# A nanobody against a bacterial isochorismatase-like domain-containing protein

The surface this nanobody covers is a patch of loops and helices on a bacterial isochorismatase-like domain-containing protein. It offers hydrophobic side chains, exposed backbone and charges of both signs. All structures and binding outcomes here come from computation, and none has been measured.

Target sequence: MTTPPWIVDPATCALLVIDMQNDFVRAGFPMAVPMARERVSVMREVIDTCRGAGIPVIYTQHILYDTFDVSPLETAYIPRLRESGMRDGSHGAEIIDELAPEPGEMVIRKHRYDAFHNTPLHSVLNTIRGLRRVDTVIIIGTLTEACCESTARSAYMHDYRVAFIEDATGALSDSAQEATLRSIRGFFGRVLPASALTEELGG

Starting nanobody: QVQLVESGGGLVQPRGSLRLSCAASGFDSSGYWMSWYRQAPGKEREMVSTIGGWLDSTNYSDSVKGRFTISRDNAKNTVYLHMNSLKPEDTAVYYCNAETPSGDPWGQGTQVTVSS

Predicted complex (target, then binder):
Amino acid sequence: MTTPPWIVDPATCALLVIDMQNDFVRAGFPMAVPMARERVSVMREVIDTCRGAGIPVIYTQHILYDTFDVSPLETAYIPRLRESGMRDGSHGAEIIDELAPEPGEMVIRKHRYDAFHNTPLHSVLNTIRGLRRVDTVIIIGTLTEACCESTARSAYMHDYRVAFIEDATGALSDSAQEATLRSIRGFFGRVLPASALTEELGG
Amino acid sequence: QVQLVESGGGLVQPRGSLRLSCAASGFDSSGYWMSWYRQAPGKEREMVSTIGGWLDSTNYSDSVKGRFTISRDNAKNTVYLHMNSLKPEDTAVYYCNAETPSGDPWGQGTQVTVSS
């Protein structure tokens, strides 16, 4: 039994809900991530717990355009994105109704996997609790191995503590999920189930 | 008209092998999530294996990991389930399912019976 190096403090953390958009969650689109869809209820529990504890909840949206290829390497590696997916203003790009942001909750638009990359996320985290700092980010959402992992690594590089929620993230495969969890646990933060997070926040 | 047709079921002895096929017609199945489910008498339908996404990522239920392999032949518009080391507990009707923009069709099912 090991004591964690830190615990999640509700006074100094923020929740990041990564890319829980219809194109990634709903059945019938090739960008769909079934593991993320299966974990929506656990993600909602985490969001509700964070809201109840006064923790800021921040959403991200991955956004592409028809009129300008804002991410040409992404579309080169994933050619189906030339046709459709995450288009600004589309139903597919909207955050799923099950996890809808409440009034006042920030939604950060991004064009790369890492939610910090060329976005105001770092500034938002430094100011969302007024003059008090956020020192910890809690990560849920999709894809575990892409947007979630990239954001977790970047948060670490900005000196944030990272609480990566293993049963509230979704990958394309079990092996991809496990590979990210091992990397995060070894180098970038803590990996915990939603139930352990709830105990740390309530206890 | 979108259809999924399963085939390859039958009676097999324990520790035997069987290959199921799911032929898709009326749409191009490549890149979409295709799944095998099974339903034993009196039980709920359960996921067995999935393949999909842009990387043809594969997933398996814990009960079949290491014994079953899902694969896809896009030229034939067909998904396969290679079942090895079969057990009496694998006895069920096996269904193919696709997640497509126009709906989530199911096949009619194919019976797999593993004699005890």

Residues are numbered sequentially along each chain, without an antibody numbering scheme. At the start, the binder's W33 (CDR1) hydrogen-bonds to the backbone of target A32, and its W54 (CDR2) lies against a largely hydrophobic patch that includes target L172. Salt bridges join binder E99 (CDR3) to target R37, and the binder's framework K65 to target D174. Each candidate is made from the current lead, initially this design, and compared with it.

## T to R at position 100

The binder's T100, in CDR3, only grazes target G28. With arginine here, computed binding goes down sharply. The complex cannot be modelled reliably, so contacts offer no explanation, and the mutation is dropped.

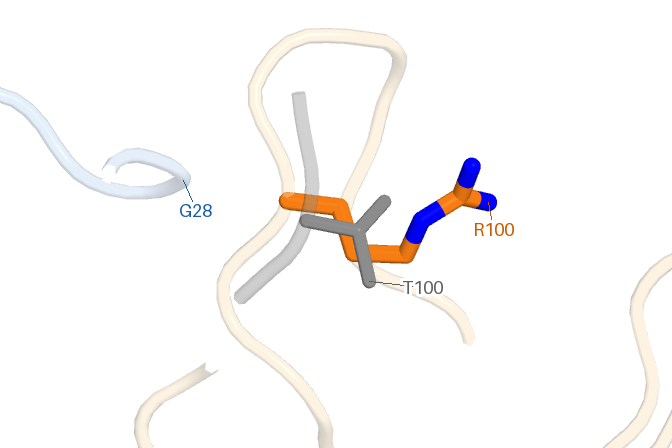
T to R at position 100 near target G28, overlaid on the earlier pose, with the old side chain gray, the new one orange and the target blue. The close-ups each come from a single predicted structure, whose polar contacts are dashed; the description keeps to bonds found in a majority of the models.

## G to F at position 53, E to T at position 99

Binder G53, in CDR2, lightly touches target P30 and R80, while E99 rests on target A27 and pairs with R37. The candidate is a much poorer predicted binder and is set aside. Its placement is uncertain. Threonine cannot form the salt bridge and phenylalanine needs far more room than glycine, so either could be responsible.

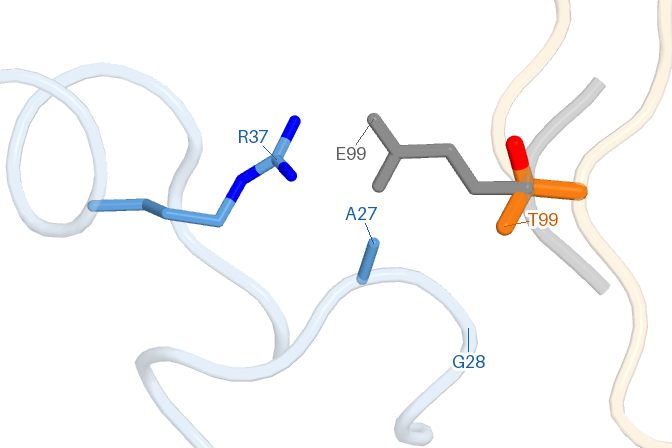
E to T at position 99, with target A27, G28 and R37.

## G to D at position 31, Y to W at position 32, W to E at position 54

In CDR1, G31 brushes target P30 and R80, and Y32 leans on P30. Binder W54 covers target M31, I78, R80, L143 and L172. These mutations are predicted to impair binding severely and are not kept. No dependable pose emerges. A charge in place of the large ring probably suits the hydrophobic patch badly, although its effect is not isolated.

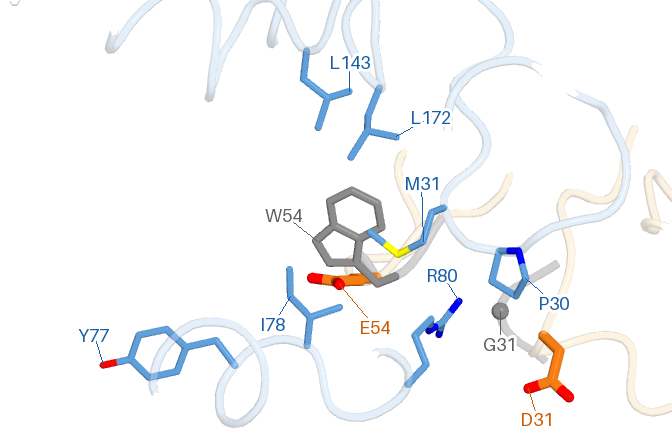
W to E at position 54 and G to D at position 31, overlaid on the earlier pose, with target residues including P30, M31, I78, R80 and L172.

## S to E at position 57, E to G at position 99

Binder S57, in CDR2, sits against target L172, and E99 bridges to target R37. A far weaker binder is expected, so the lead stands. Without a trustworthy pose, we can only suspect the new charge beside a leucine, the missing salt bridge, or both.

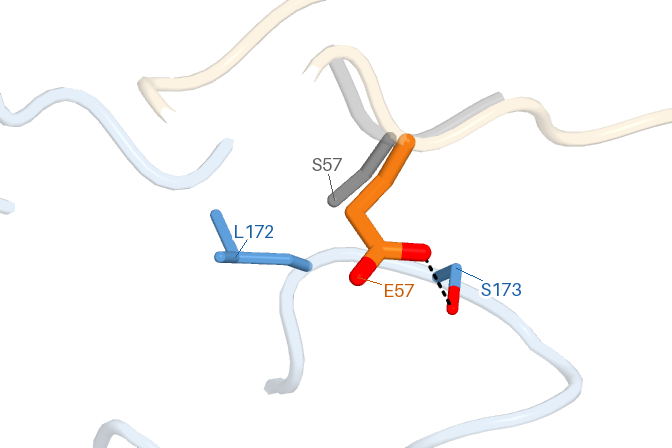
S to E at position 57, with target L172 and S173.

## G to L at position 31, L to I at position 55

Binder G31 makes glancing contact with target P30 and R80, as does L55, in CDR2, with target L172. Computed binding goes up, and this candidate becomes the current lead. The backbone of L31 now hydrogen-bonds to R80 and I55 packs against L172, although binder Y32 leaves P30. Firmer contact at either site could explain the gain.

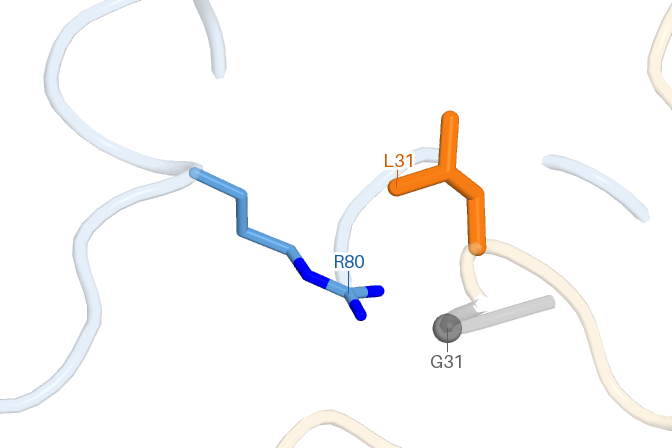
G to L at position 31, with target R80.

## S to A at position 57

The binder's serine lies against target L172. Alanine makes a better predicted binder and is carried forward. The contact partner stays the same, so the likely benefit is chemical: a methyl group suits a leucine neighbour better than a hydroxyl, which is costly to shield from water.

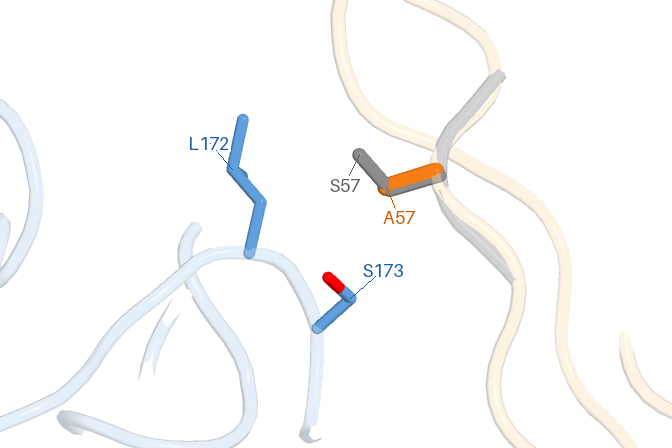
S to A at position 57, with target L172 and S173.

## L to K at position 31, W to D at position 54, P to R at position 101

Binder L31 bonds through its backbone to target R80, W54 covers target M31, I78, L143 and L172, and P101, in CDR3, rests on target G28. Computed binding falls steeply, and the mutations are discarded. The binder cannot be placed with confidence. An acid at position 54 is again a suspect, as is lysine near the positive R80.

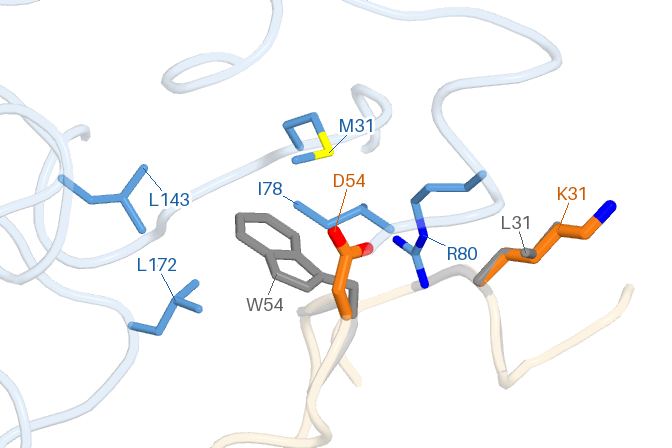
W to D at position 54 and L to K at position 31, overlaid on the earlier pose, with target M31, I78, R80, L143 and L172.

## G to F at position 53, T to V at position 100

Binder G53 skims target R80 and L172, and T100 skims target G28. This pair is expected to give a much weaker binder, leaving the lead unchanged. F53 only grazes R80, and V100 only grazes G28. Binder Y32 settles onto target G28, F29 and P30, while P101 loses G28. The loops seem to shift, but the contacts do not explain so large a loss.

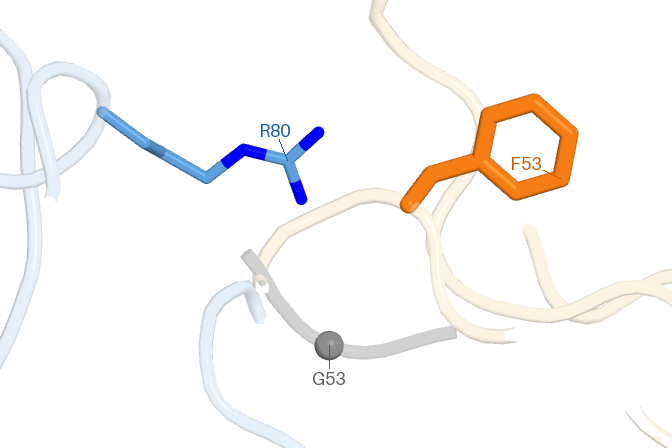
G to F at position 53 near target R80, with the old binder overlaid on the new pose.

## L to M at position 31, N to R at position 59, P to G at position 101

Binder L31 hydrogen-bonds to target R80, and P101 contacts target G28. N59, in CDR2, touches target S173 and hydrogen-bonds to the backbone of L172 and D174. Together the mutations are predicted to improve binding, and all three enter the current lead.

R59 gives up those backbone bonds, but lies along target M35, S173 and D174 and forms salt bridges with E38 and D174. Binder M31 and W54 pack against R80. G101 makes only faint contact, while binder Y32 meets G28 and E99 trades its packing on A27 for a backbone-to-backbone hydrogen bond with G28. A long, positive side chain reaching the acidic residues is a plausible cause, though the credit cannot be divided.

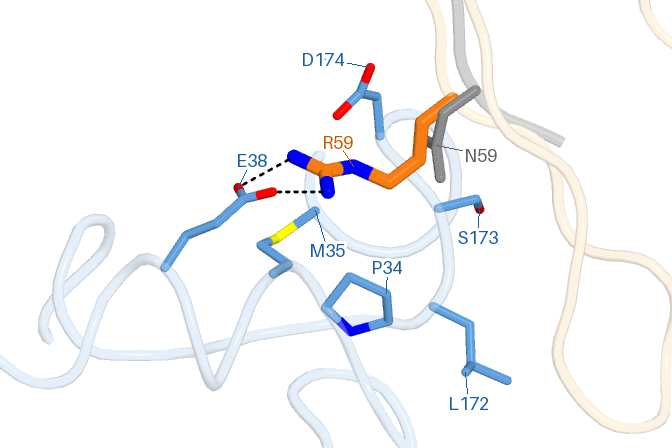
N to R at position 59, with target residues including M35, E38, S173 and D174.

## Y to S at position 32, R to V at position 59, G to D at position 101

Binder Y32 rests on target G28, R59 pairs with target E38 and D174, and G101 grazes target A27 and G28. The result is a far poorer predicted binder and is not kept. S32 has no lasting contact and V59 reaches only S173. The K65 salt bridge and the E99 backbone bond also disappear. These losses probably outweigh the new packing of D101 on G28 and W54 on target L143.

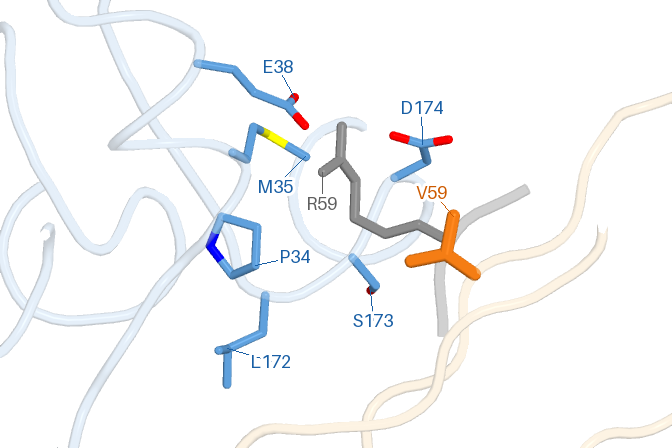
R to V at position 59, with target residues including M35, E38, S173 and D174.

## A to S at position 57, R to Y at position 59, G to A at position 101

Binder A57 touches target L172, R59 engages target E38 and D174, and G101 sits lightly by target A27 and G28. Computed binding goes down by a wide margin, so the lead holds. Y59 packs on target M35, L172 and S173 and hydrogen-bonds to the backbone of A171 and L172, but it cannot form salt bridges. S57 and A101 keep their predecessors' contacts. The lost charge probably matters, along with the return to serine, already the less favoured residue at 57.

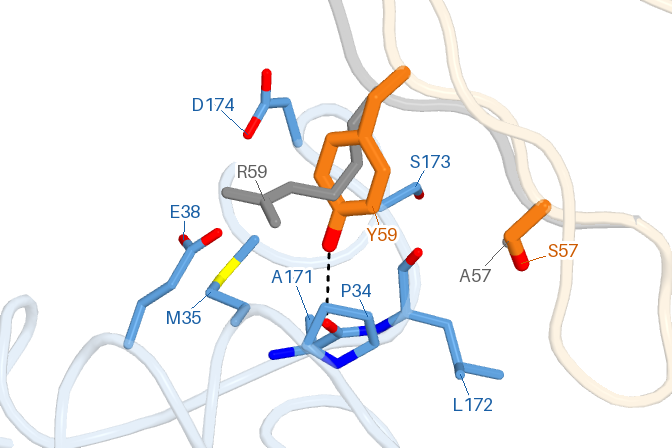
R to Y at position 59 and A to S at position 57, with target residues including M35, E38, A171, L172 and D174.

## Y to T at position 32, W to V at position 54

Binder Y32 contacts target G28, and W54 spans target M31, I78, R80 and L172. The mutations are predicted to impair binding greatly and are dropped. T32 holds no steady contact, and V54 keeps the other partners but loses L172. Although binder W33 gains packing on target A32, the smaller side chains seem unable to cover what the rings did.

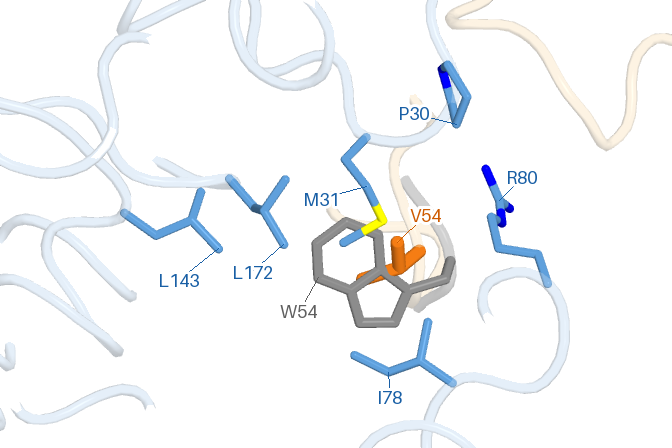
W to V at position 54, with target residues including M31, I78, R80 and L172.

## S to R at position 30

Binder S30, in CDR1, makes only passing contact with target R80. Computed binding is essentially unchanged, and the lead keeps serine. Arginine touches R80 just as lightly, which suggests that this position lies at the margin of the interface.

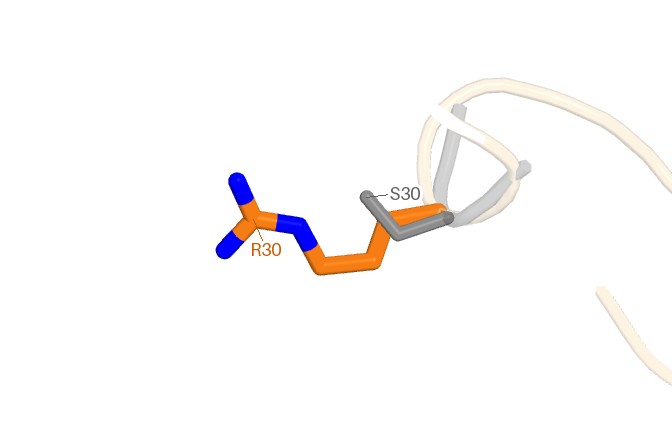
S to R at position 30, with no target residue close enough to be drawn.

## Y to F at position 32, R to Y at position 59, T to K at position 100

Binder Y32 lies on target G28, R59 bridges to target E38 and D174, and T100 brushes target A27 and G28. The candidate is expected to be a much weaker binder and is set aside. F32 and K100 keep the old contacts. Y59 hydrogen-bonds to the backbone of target M35, A171 and L172 and packs around them. Again, such contacts appear not to replace the salt bridges, though the other mutations may contribute.

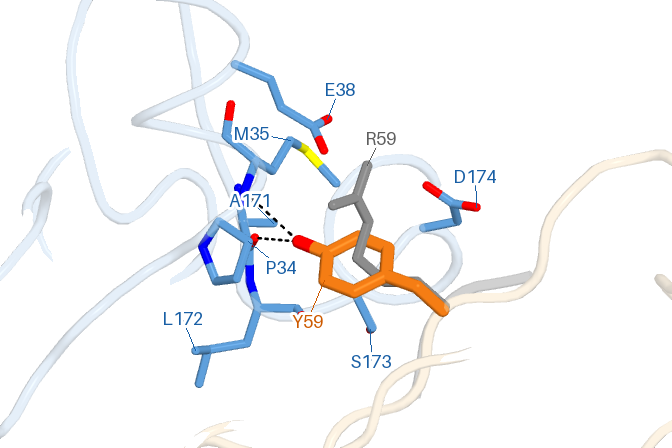
R to Y at position 59, with target residues including M35, E38, A171, L172 and D174.

## S to G at position 30, Y to E at position 32, W to R at position 33

Binder S30 grazes target R80 and Y32 meets target G28. W33 hydrogen-bonds to the backbone of target A32 and packs against P34 and L172. Computed binding drops heavily, and the lead is retained. No reliable pose is found. Exchanging both rings for charged side chains plausibly disrupts the packing of CDR1.

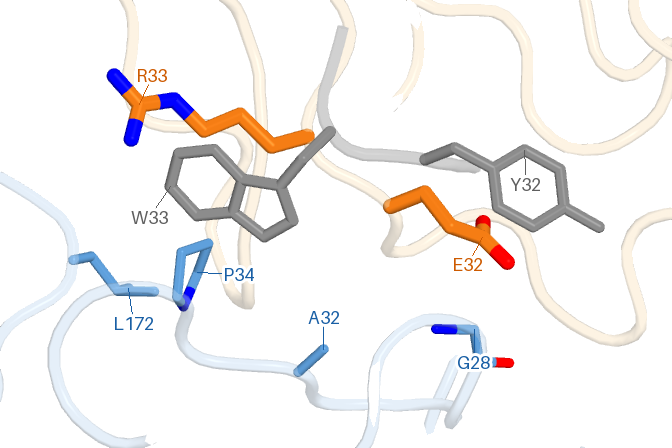
W to R at position 33 and Y to E at position 32, with target G28, A32, P34 and L172.

## G to Y at position 53, E to D at position 99

Binder G53 just reaches target R80, while E99 bonds to the backbone of target G28 and pairs with R37. This is a much poorer predicted binder, and neither mutation is kept. D99 preserves both interactions and touches A27. Y53 hydrogen-bonds to the backbone of target P30, M31 and A32 and packs on M31 and R80. However, binder W54 loses R80, and I55 and A57 both lose L172. The added ring may make its own contacts at the price of displacing CDR2.

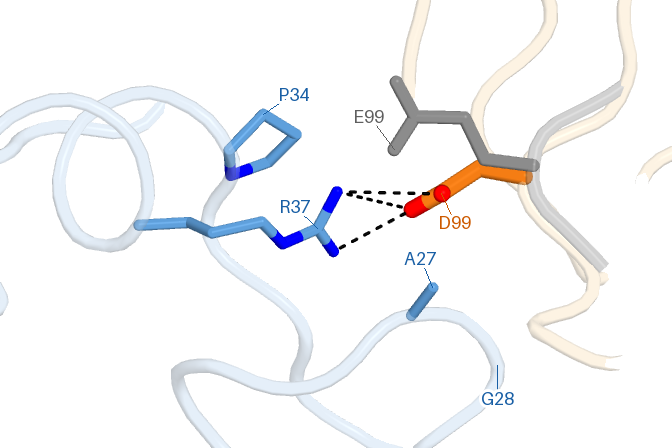
E to D at position 99, with target A27, G28, P34 and R37.

## The resulting design

The best design overall carries G to M at position 31, L to I at position 55, S to A at position 57, N to R at position 59 and P to G at position 101. It is a far better predicted binder than the start, with a confidently modelled interface.

Final sequence: QVQLVESGGGLVQPRGSLRLSCAASGFDSSMYWMSWYRQAPGKEREMVSTIGGWIDATRYSDSVKGRFTISRDNAKNTVYLHMNSLKPEDTAVYYCNAETGSGDPWGQGTQVTVSS

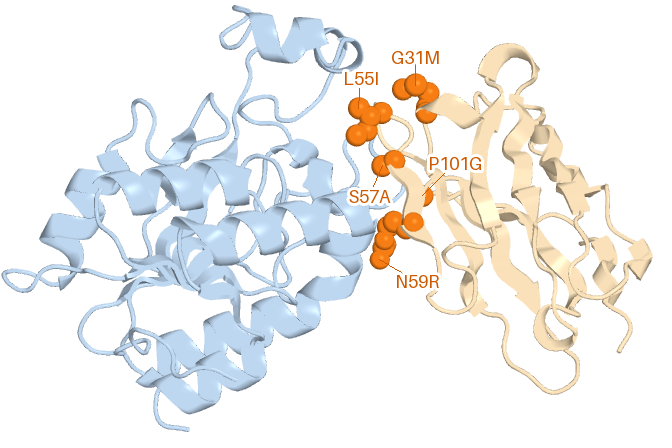
The whole final complex, with the target pale blue, the binder pale orange and side chains that differ from the start as orange spheres.

## What this target wants from a binder

The predictions favour hydrophobic cover around target L172. Binder W33 and W54 supply broad rings, with W33 also bonding to the backbone of target A32 and W54 extending over target M31, I78 and R80. Isoleucine at 55 and a small, nonpolar alanine at 57 complete the patch. Nearby, binder M31 packs against target R80, and an aromatic residue at 32 reaches target G28.

They also favour matched charges: binder R59 facing target E38 and D174, K65 facing D174, and E99 facing R37.

The changes to avoid, by these predictions, are charged or smaller replacements for the rings at 32, 33 and 54, aromatic bulk at 53, removal of the charge at 59 or 99, and arginine at 100. Apart from the last, these warnings come from combined mutations and are therefore inferences. Only alanine at 57 shows a predicted gain on its own.